Scientist: Which surface are we covering on this molybdopterin synthase sulfur carrier subunit from Chloroflexota?

The target is: MAIVFVPYALRKYCEDKNIVEISGKTLGELIDNLESRYPGTKAHLLEEGSIKPGVAAVVNHTTTRKGLLEKIDDDSEIHFINAVSGGSI

The starting nanobody is: QVQLVESGGGLVQAGGSLRLSCAASESTFSSYAMGWFRQAPGPEREFVATISPNGGNTYYRNSVKGRFTISRDNAKNTVYLQMNNMKPEDTAVYYCAAIEPPPDLPFSTEFYWGQGTQVTVSS

Computed backbone of the complex, before any changes:
Amino acid sequence: MAIVFVPYALRKYCEDKNIVEISGKTLGELIDNLESRYPGTKAHLLEEGSIKPGVAAVVNHTTTRKGLLEKIDDDSEIHFINAVSGGSI
Amino acid sequence: QVQLVESGGGLVQAGGSLRLSCAASESTFSSYAMGWFRQAPGPEREFVATISPNGGNTYYRNSVKGRFTISRDNAKNTVYLQMNNMKPEDTAVYYCAAIEPPPDLPFSTEFYWGQGTQVTVSS
């Protein structure tokens, strides 16, 4: 399962947890599984079938280049950050 | 803001145990989620364990589940990592982190880091 660091915008949908474990082979599948476990989360991450403008997904310290097709492995670290915030994770 | 000082690192034999402590300098410690991260030579810093502000929720990297336990004592402004059945792959510099979401950036998580403490597991 991948490790998802829950951003402030999603905390109320994730039982106020800072980290959740979610399965998925791709980022798209992971976001679908996140929504299934914690309803309301996907609407904050996706718009019209892609990552929302102003949101960036970071997989293992690298901003995704493949978007929702980005491959996810066990113990992958997933962050959702502001697209203009490029800080280290 | 918060200042973090790790201690308890050192040399341990494989199968042995070690307990790390992280003391925080700030009275608002109880409002922070806390975590342990580690960095071996070459690899990027990786997640090890996290604990919620009230201590009610803990999460672990799969490779340490059942061997490591994170805990906190908010009265002492301290977070702990109990490391049991240690393996050579656990060798790293271990960092304590305070995790605070900034209120102005809903898709941001701020990390405040300690200086690190070396843990070496001999085979």

Colleague: A face of beta strands with adjoining helices and loops. Every structure and effect on binding here is a computational prediction, not a measurement. Numbering runs sequentially along each chain, without an antibody scheme, and each candidate is compared with its parent, the best design so far.

Scientist: The starting binder has no reliable placement, so its contacts are unknown. Would isoleucine in place of Phe107, in its CDR3 loop, be expected to raise or lower binding?

Colleague: Lower it, most likely. Placement stays uncertain, so contacts cannot explain why.

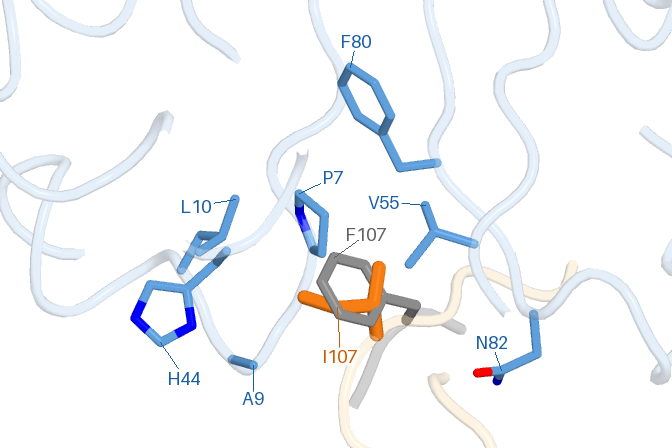
Isoleucine (orange) in place of Phe107 (gray), with target residues in blue, including Ala9, His44 and Val55. The close-ups each come from a single predicted structure, whose polar contacts are dashed; the text counts only contacts that most of the models share.

Scientist: How would you classify isoleucine in place of Phe111, also in CDR3?

Colleague: Predicted binding decreases, again without a trustworthy structure to interpret.

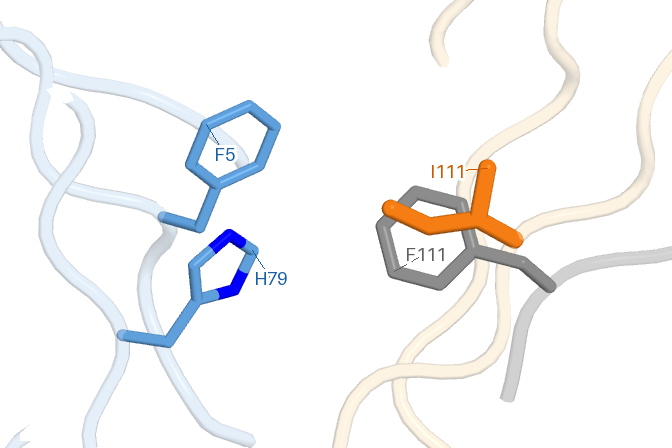
Isoleucine in place of Phe111, with target Phe5 and His79.

Scientist: Would aspartate in place of Glu100 and tyrosine in place of Phe107, both in CDR3, compromise the hold?

Colleague: Unlikely; the predicted hold tightens, making this the parent. Asp100 makes no consistent contact. Tyr107 nestles against target Ala9, His44, Val55, Ile81 and Asn82, hydrogen-bonding to His44's backbone and, through its own backbone, to Ile81 and Asn82. Its hydroxyl may anchor the loop, though this candidate cannot separate the edits.

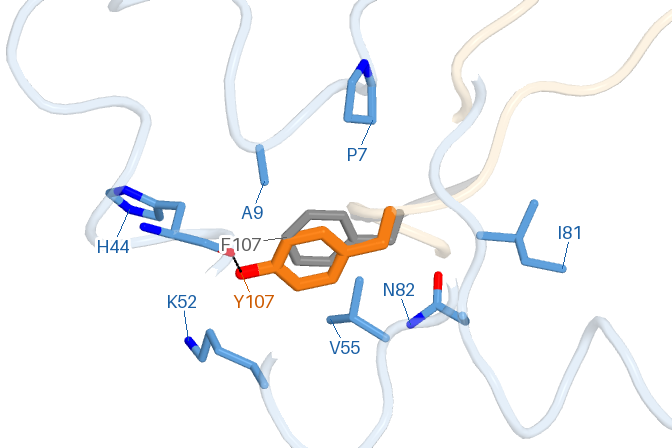
Tyrosine in place of Phe107, with target Ala9, His44 and Asn82.

Scientist: Binder Leu105 grazes target Asn82, while Tyr107 occupies that pocket. Would phenylalanine in place of Leu105 plus tryptophan in place of Tyr107 raise or lower binding?

Colleague: Lower it, by prediction. Phe105 finds no stable partner. Tryptophan fills the pocket without bonding to target His44, and binder Ser108 loses a bond to Asn82. Extra bulk may be a poor substitute for hydrogen bonds.

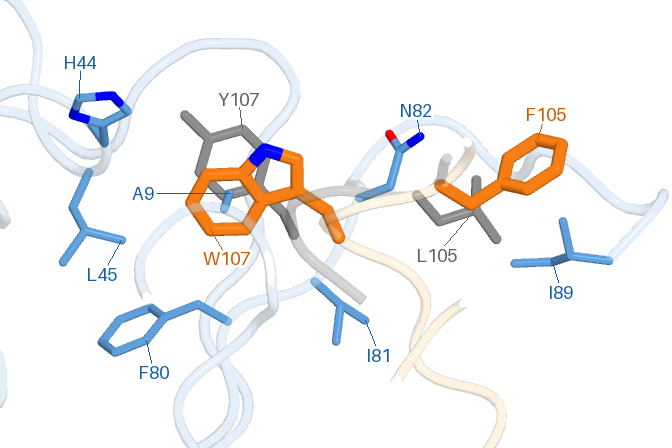
Tryptophan in place of Tyr107 and phenylalanine in place of Leu105, with target His44 and Asn82.

Scientist: CDR3's Pro106 rests on target Ala9 and bonds backbone to backbone with Tyr8 and Ala9. How would you classify histidine in place of Pro106?

Colleague: Predicted binding decreases sharply, and placement becomes uncertain. Proline's rigid ring may shape the loop for those bonds.

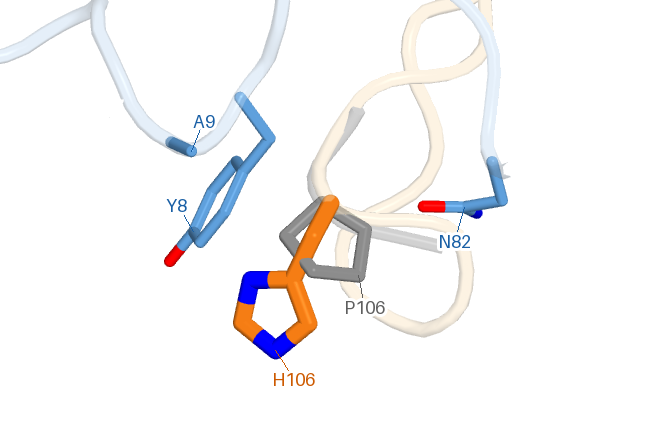
Histidine in place of Pro106, with target Tyr8 and Ala9.

Scientist: Would arginine in place of Leu105, which only brushes target Asn82, compromise the hold?

Colleague: Unlikely; the modelled hold tightens greatly, and the edit stays. Arginine also just brushes Asn82, so its contacts don't explain the gain. Binder Thr109 gains packing on target His79 and a backbone bond with Phe80, though other contacts disappear. The loop may settle differently.

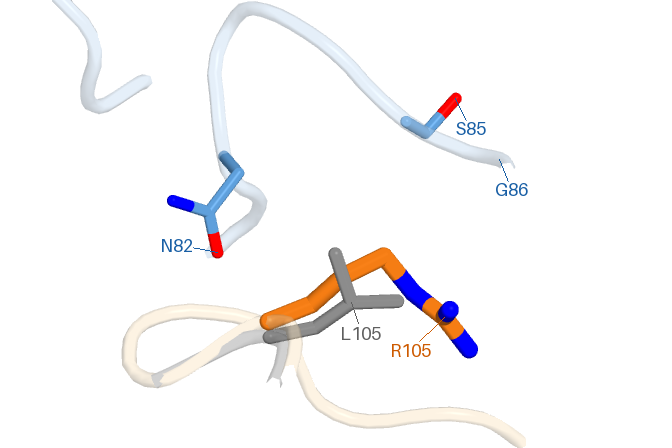
Arginine in place of Leu105, with target Asn82, Ser85 and Gly86.

Scientist: CDR3's Ile99 lies against target Phe5, and its Pro101 against Pro7. Would tyrosine in place of Ile99 plus leucine in place of Pro101 raise or lower binding?

Colleague: Lower it considerably, the prediction says. Both keep their partners, but binder Asn62 and Ser108 lose bonds to target Asp75 and Asn82, respectively. The larger side chains may displace the binder.

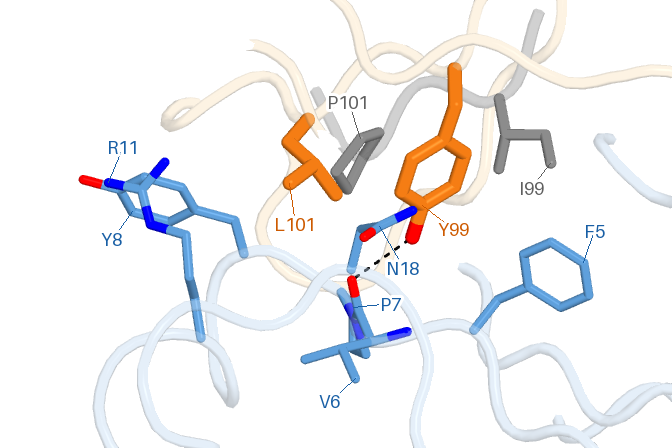
Leucine in place of Pro101 and tyrosine in place of Ile99, with target Phe5 and Pro7.

Scientist: CDR3's Ser108 hydrogen-bonds to target Asn82 through both side chain and backbone. How would you classify alanine in place of Ser108?

Colleague: Computed binding is greatly decreased. Alanine merely rests against target Ile81 and Asn82, and binder Tyr107 loses bonds to Lys52 and Asn82. The serine hydroxyl probably organizes this polar network.

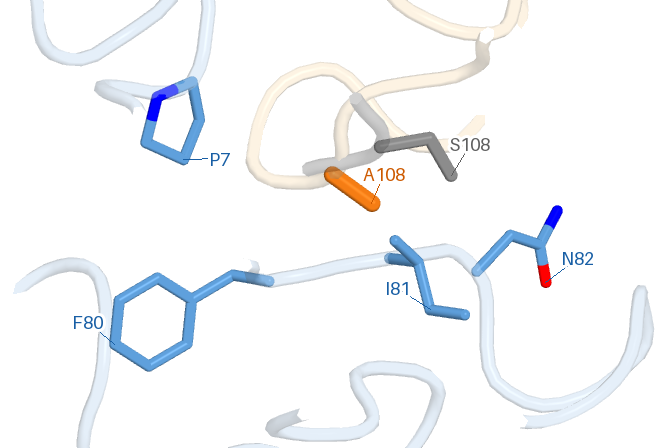
Alanine in place of Ser108, with target Ile81 and Asn82.

Scientist: Would glutamate in place of Ile99, on target Phe5, and phenylalanine in place of Tyr107, bonded to target His44 and Lys52, compromise the hold?

Colleague: Yes, severely, as modelled. Glu99 trades Phe5 for a salt bridge with target Arg11, while Phe107 lacks the hydroxyl for those bonds. Either loss could outweigh the new charge pair.

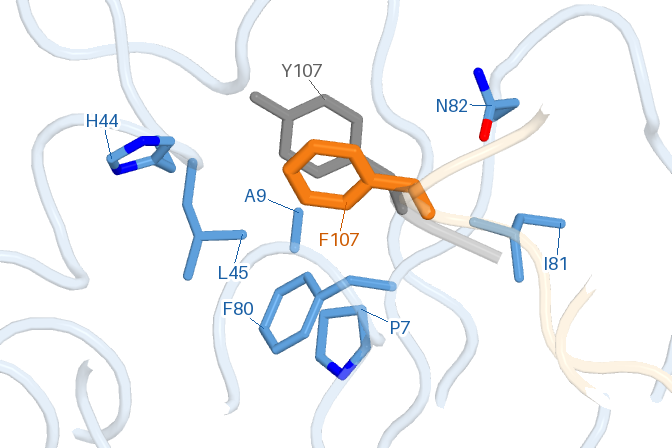
Phenylalanine in place of Tyr107, with target His44, Leu45 and Phe80.

Scientist: CDR3's Pro102 hardly reaches target Tyr8. Would phenylalanine in place of Pro102 raise or lower binding?

Colleague: A steep drop is expected. Phenylalanine also only skims Tyr8, while binder Ile99 and Pro101 leave target Phe5 and Pro7. This proline probably supports the loop's shape.

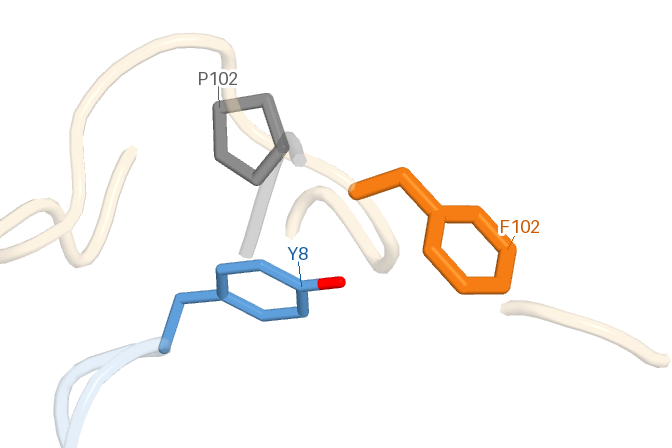
Phenylalanine in place of Pro102, with target Tyr8 and the old binder overlaid on the new pose.

Scientist: How would you classify tyrosine in place of Pro106, the backbone partner of target Tyr8 and Ala9?

Colleague: As a large predicted decrease. Tyrosine contacts both but loses the Tyr8 backbone bond, and binder Tyr107 and Ser108 also lose bonds. Added packing apparently cannot replace proline's constraint.

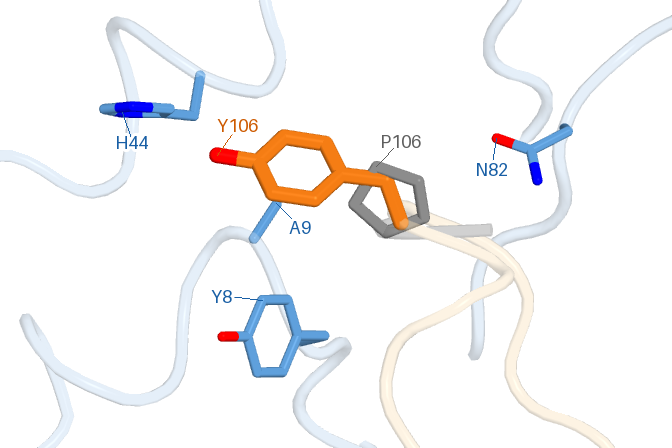
Tyrosine in place of Pro106, with target Tyr8, Ala9 and His44.

Scientist: Would serine in place of Pro101, which leans on target Pro7, compromise the hold?

Colleague: Unlikely; the computed hold tightens, and this becomes the parent. Serine keeps Pro7 and adds hydrogen bonds to target Arg11 and the Val6 backbone. A small polar side chain seems to satisfy groups that proline cannot.

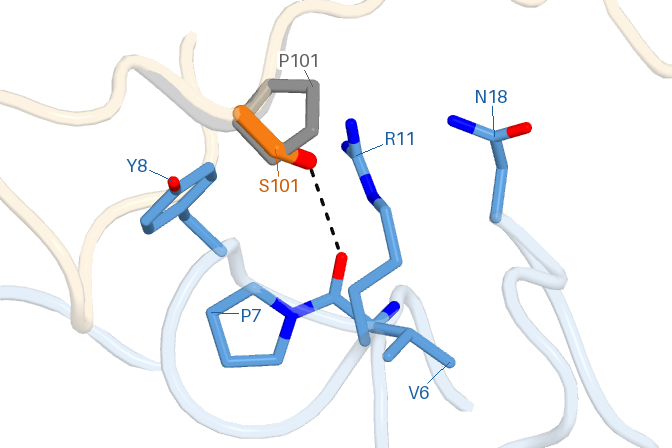
Serine in place of Pro101, with target Val6, Pro7 and Arg11.

Scientist: CDR1's Ala33 grazes target Asn18 and Ile19. CDR3's Thr109 contacts target Phe5 and His79 and bonds to Phe80's backbone. Would leucine in place of Ala33 plus isoleucine in place of Thr109 raise or lower binding?

Colleague: Lower it substantially, by prediction. Leu33 packs against target Phe5, Asn18 and Ile19, but Ile109 exchanges threonine's partners for Pro7. The lost backbone bond may matter, though either edit could be responsible.

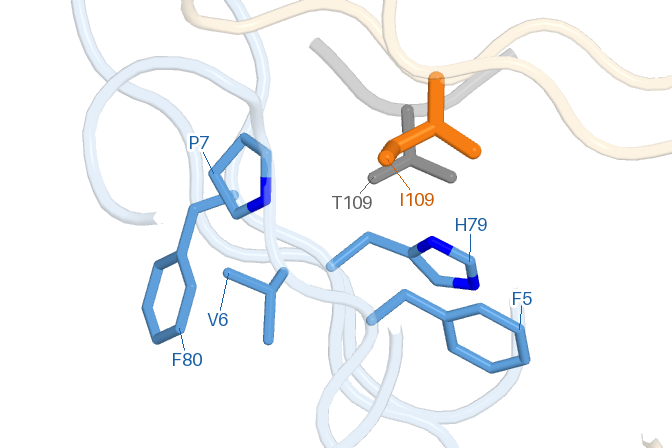
Isoleucine in place of Thr109, with target Phe5, Pro7, His79 and Phe80.

Scientist: How would you classify phenylalanine in place of Pro106, beside target Tyr8 and Ala9?

Colleague: Modelled binding is much decreased. The backbone bonds there survive, but binder Ser101 and Tyr107 lose their bonds to target Arg11 and Lys52. That suggests proline helps position the wider loop.

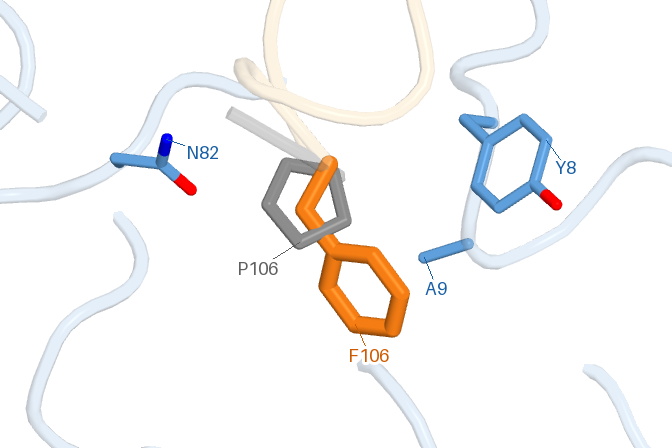
Phenylalanine in place of Pro106, with target Tyr8, Ala9 and Asn82.

Scientist: Binder Ser101 engages target Val6, Pro7 and Arg11, while Arg105 skims Asn82. Would lysine in place of Ser101 plus glycine in place of Arg105 compromise the hold?

Colleague: Yes, the predicted hold is far weaker, with no dependable placement. Lysine might repel Arg11, or glycine might slacken the loop.

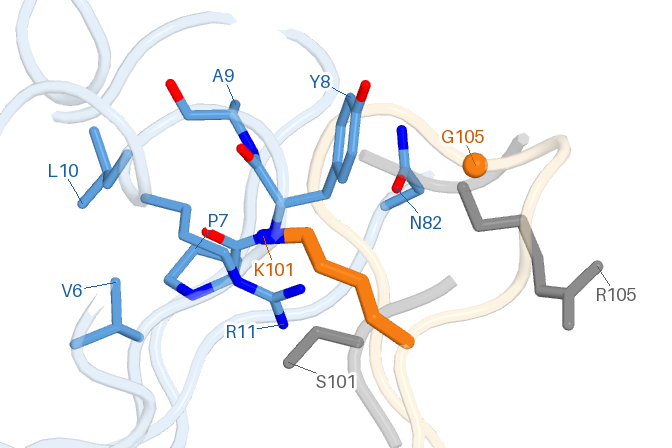
Lysine in place of Ser101 and glycine in place of Arg105, overlaid on the parent's pose, with target Arg11 and Asn82.

Scientist: Would phenylalanine in place of Tyr107 alone, where the hydroxyl meets target His44 and Lys52, raise or lower binding?

Colleague: Lower it sharply, as computed. The ring still packs extensively, but those bonds vanish. This single edit points to the hydroxyl as important.

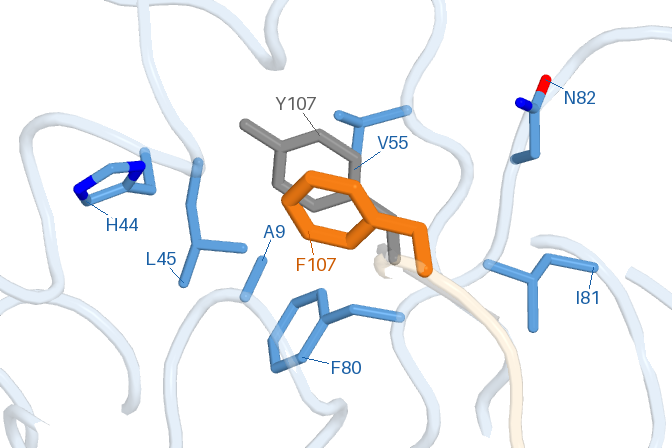
Phenylalanine in place of Tyr107, with target Ala9, His44 and Val55.

Scientist: Which design comes out best?

Colleague: The one carrying Asp100, Ser101, Arg105 and Tyr107. It has a confidently modelled interface and far better predicted binding than the start.

Its sequence is: QVQLVESGGGLVQAGGSLRLSCAASESTFSSYAMGWFRQAPGPEREFVATISPNGGNTYYRNSVKGRFTISRDNAKNTVYLQMNNMKPEDTAVYYCAAIDSPPDRPYSTEFYWGQGTQVTVSS

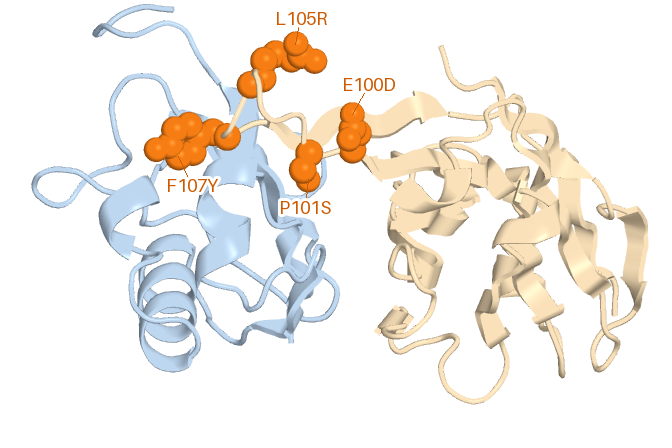
The final complex, with the target pale blue, the binder pale orange and the changed side chains as orange spheres.

Scientist: So what does this target want from a binder?

Colleague: The predictions favor a well-shaped CDR3 with precisely placed hydroxyls: Tyr107 for target His44 and Lys52, Ser108 for Asn82, and Ser101 for Val6 and Arg11. They also favor proline at binder positions 102 and 106 and arginine at 105, whose benefit may be indirect. Binder Ile99, Thr109 and Phe111 cover target Phe5. Outside CDR3, binder Phe47 and Tyr59 meet target Ile3, and binder Asn62 bonds to Asp75, though these positions are untested.

The predictions discourage swapping those prolines for aromatics or removing the hydroxyls at 107 and 108. Paired edits also caution against bulk at 101. Extra packing here repeatedly fails to make up for lost hydrogen bonds.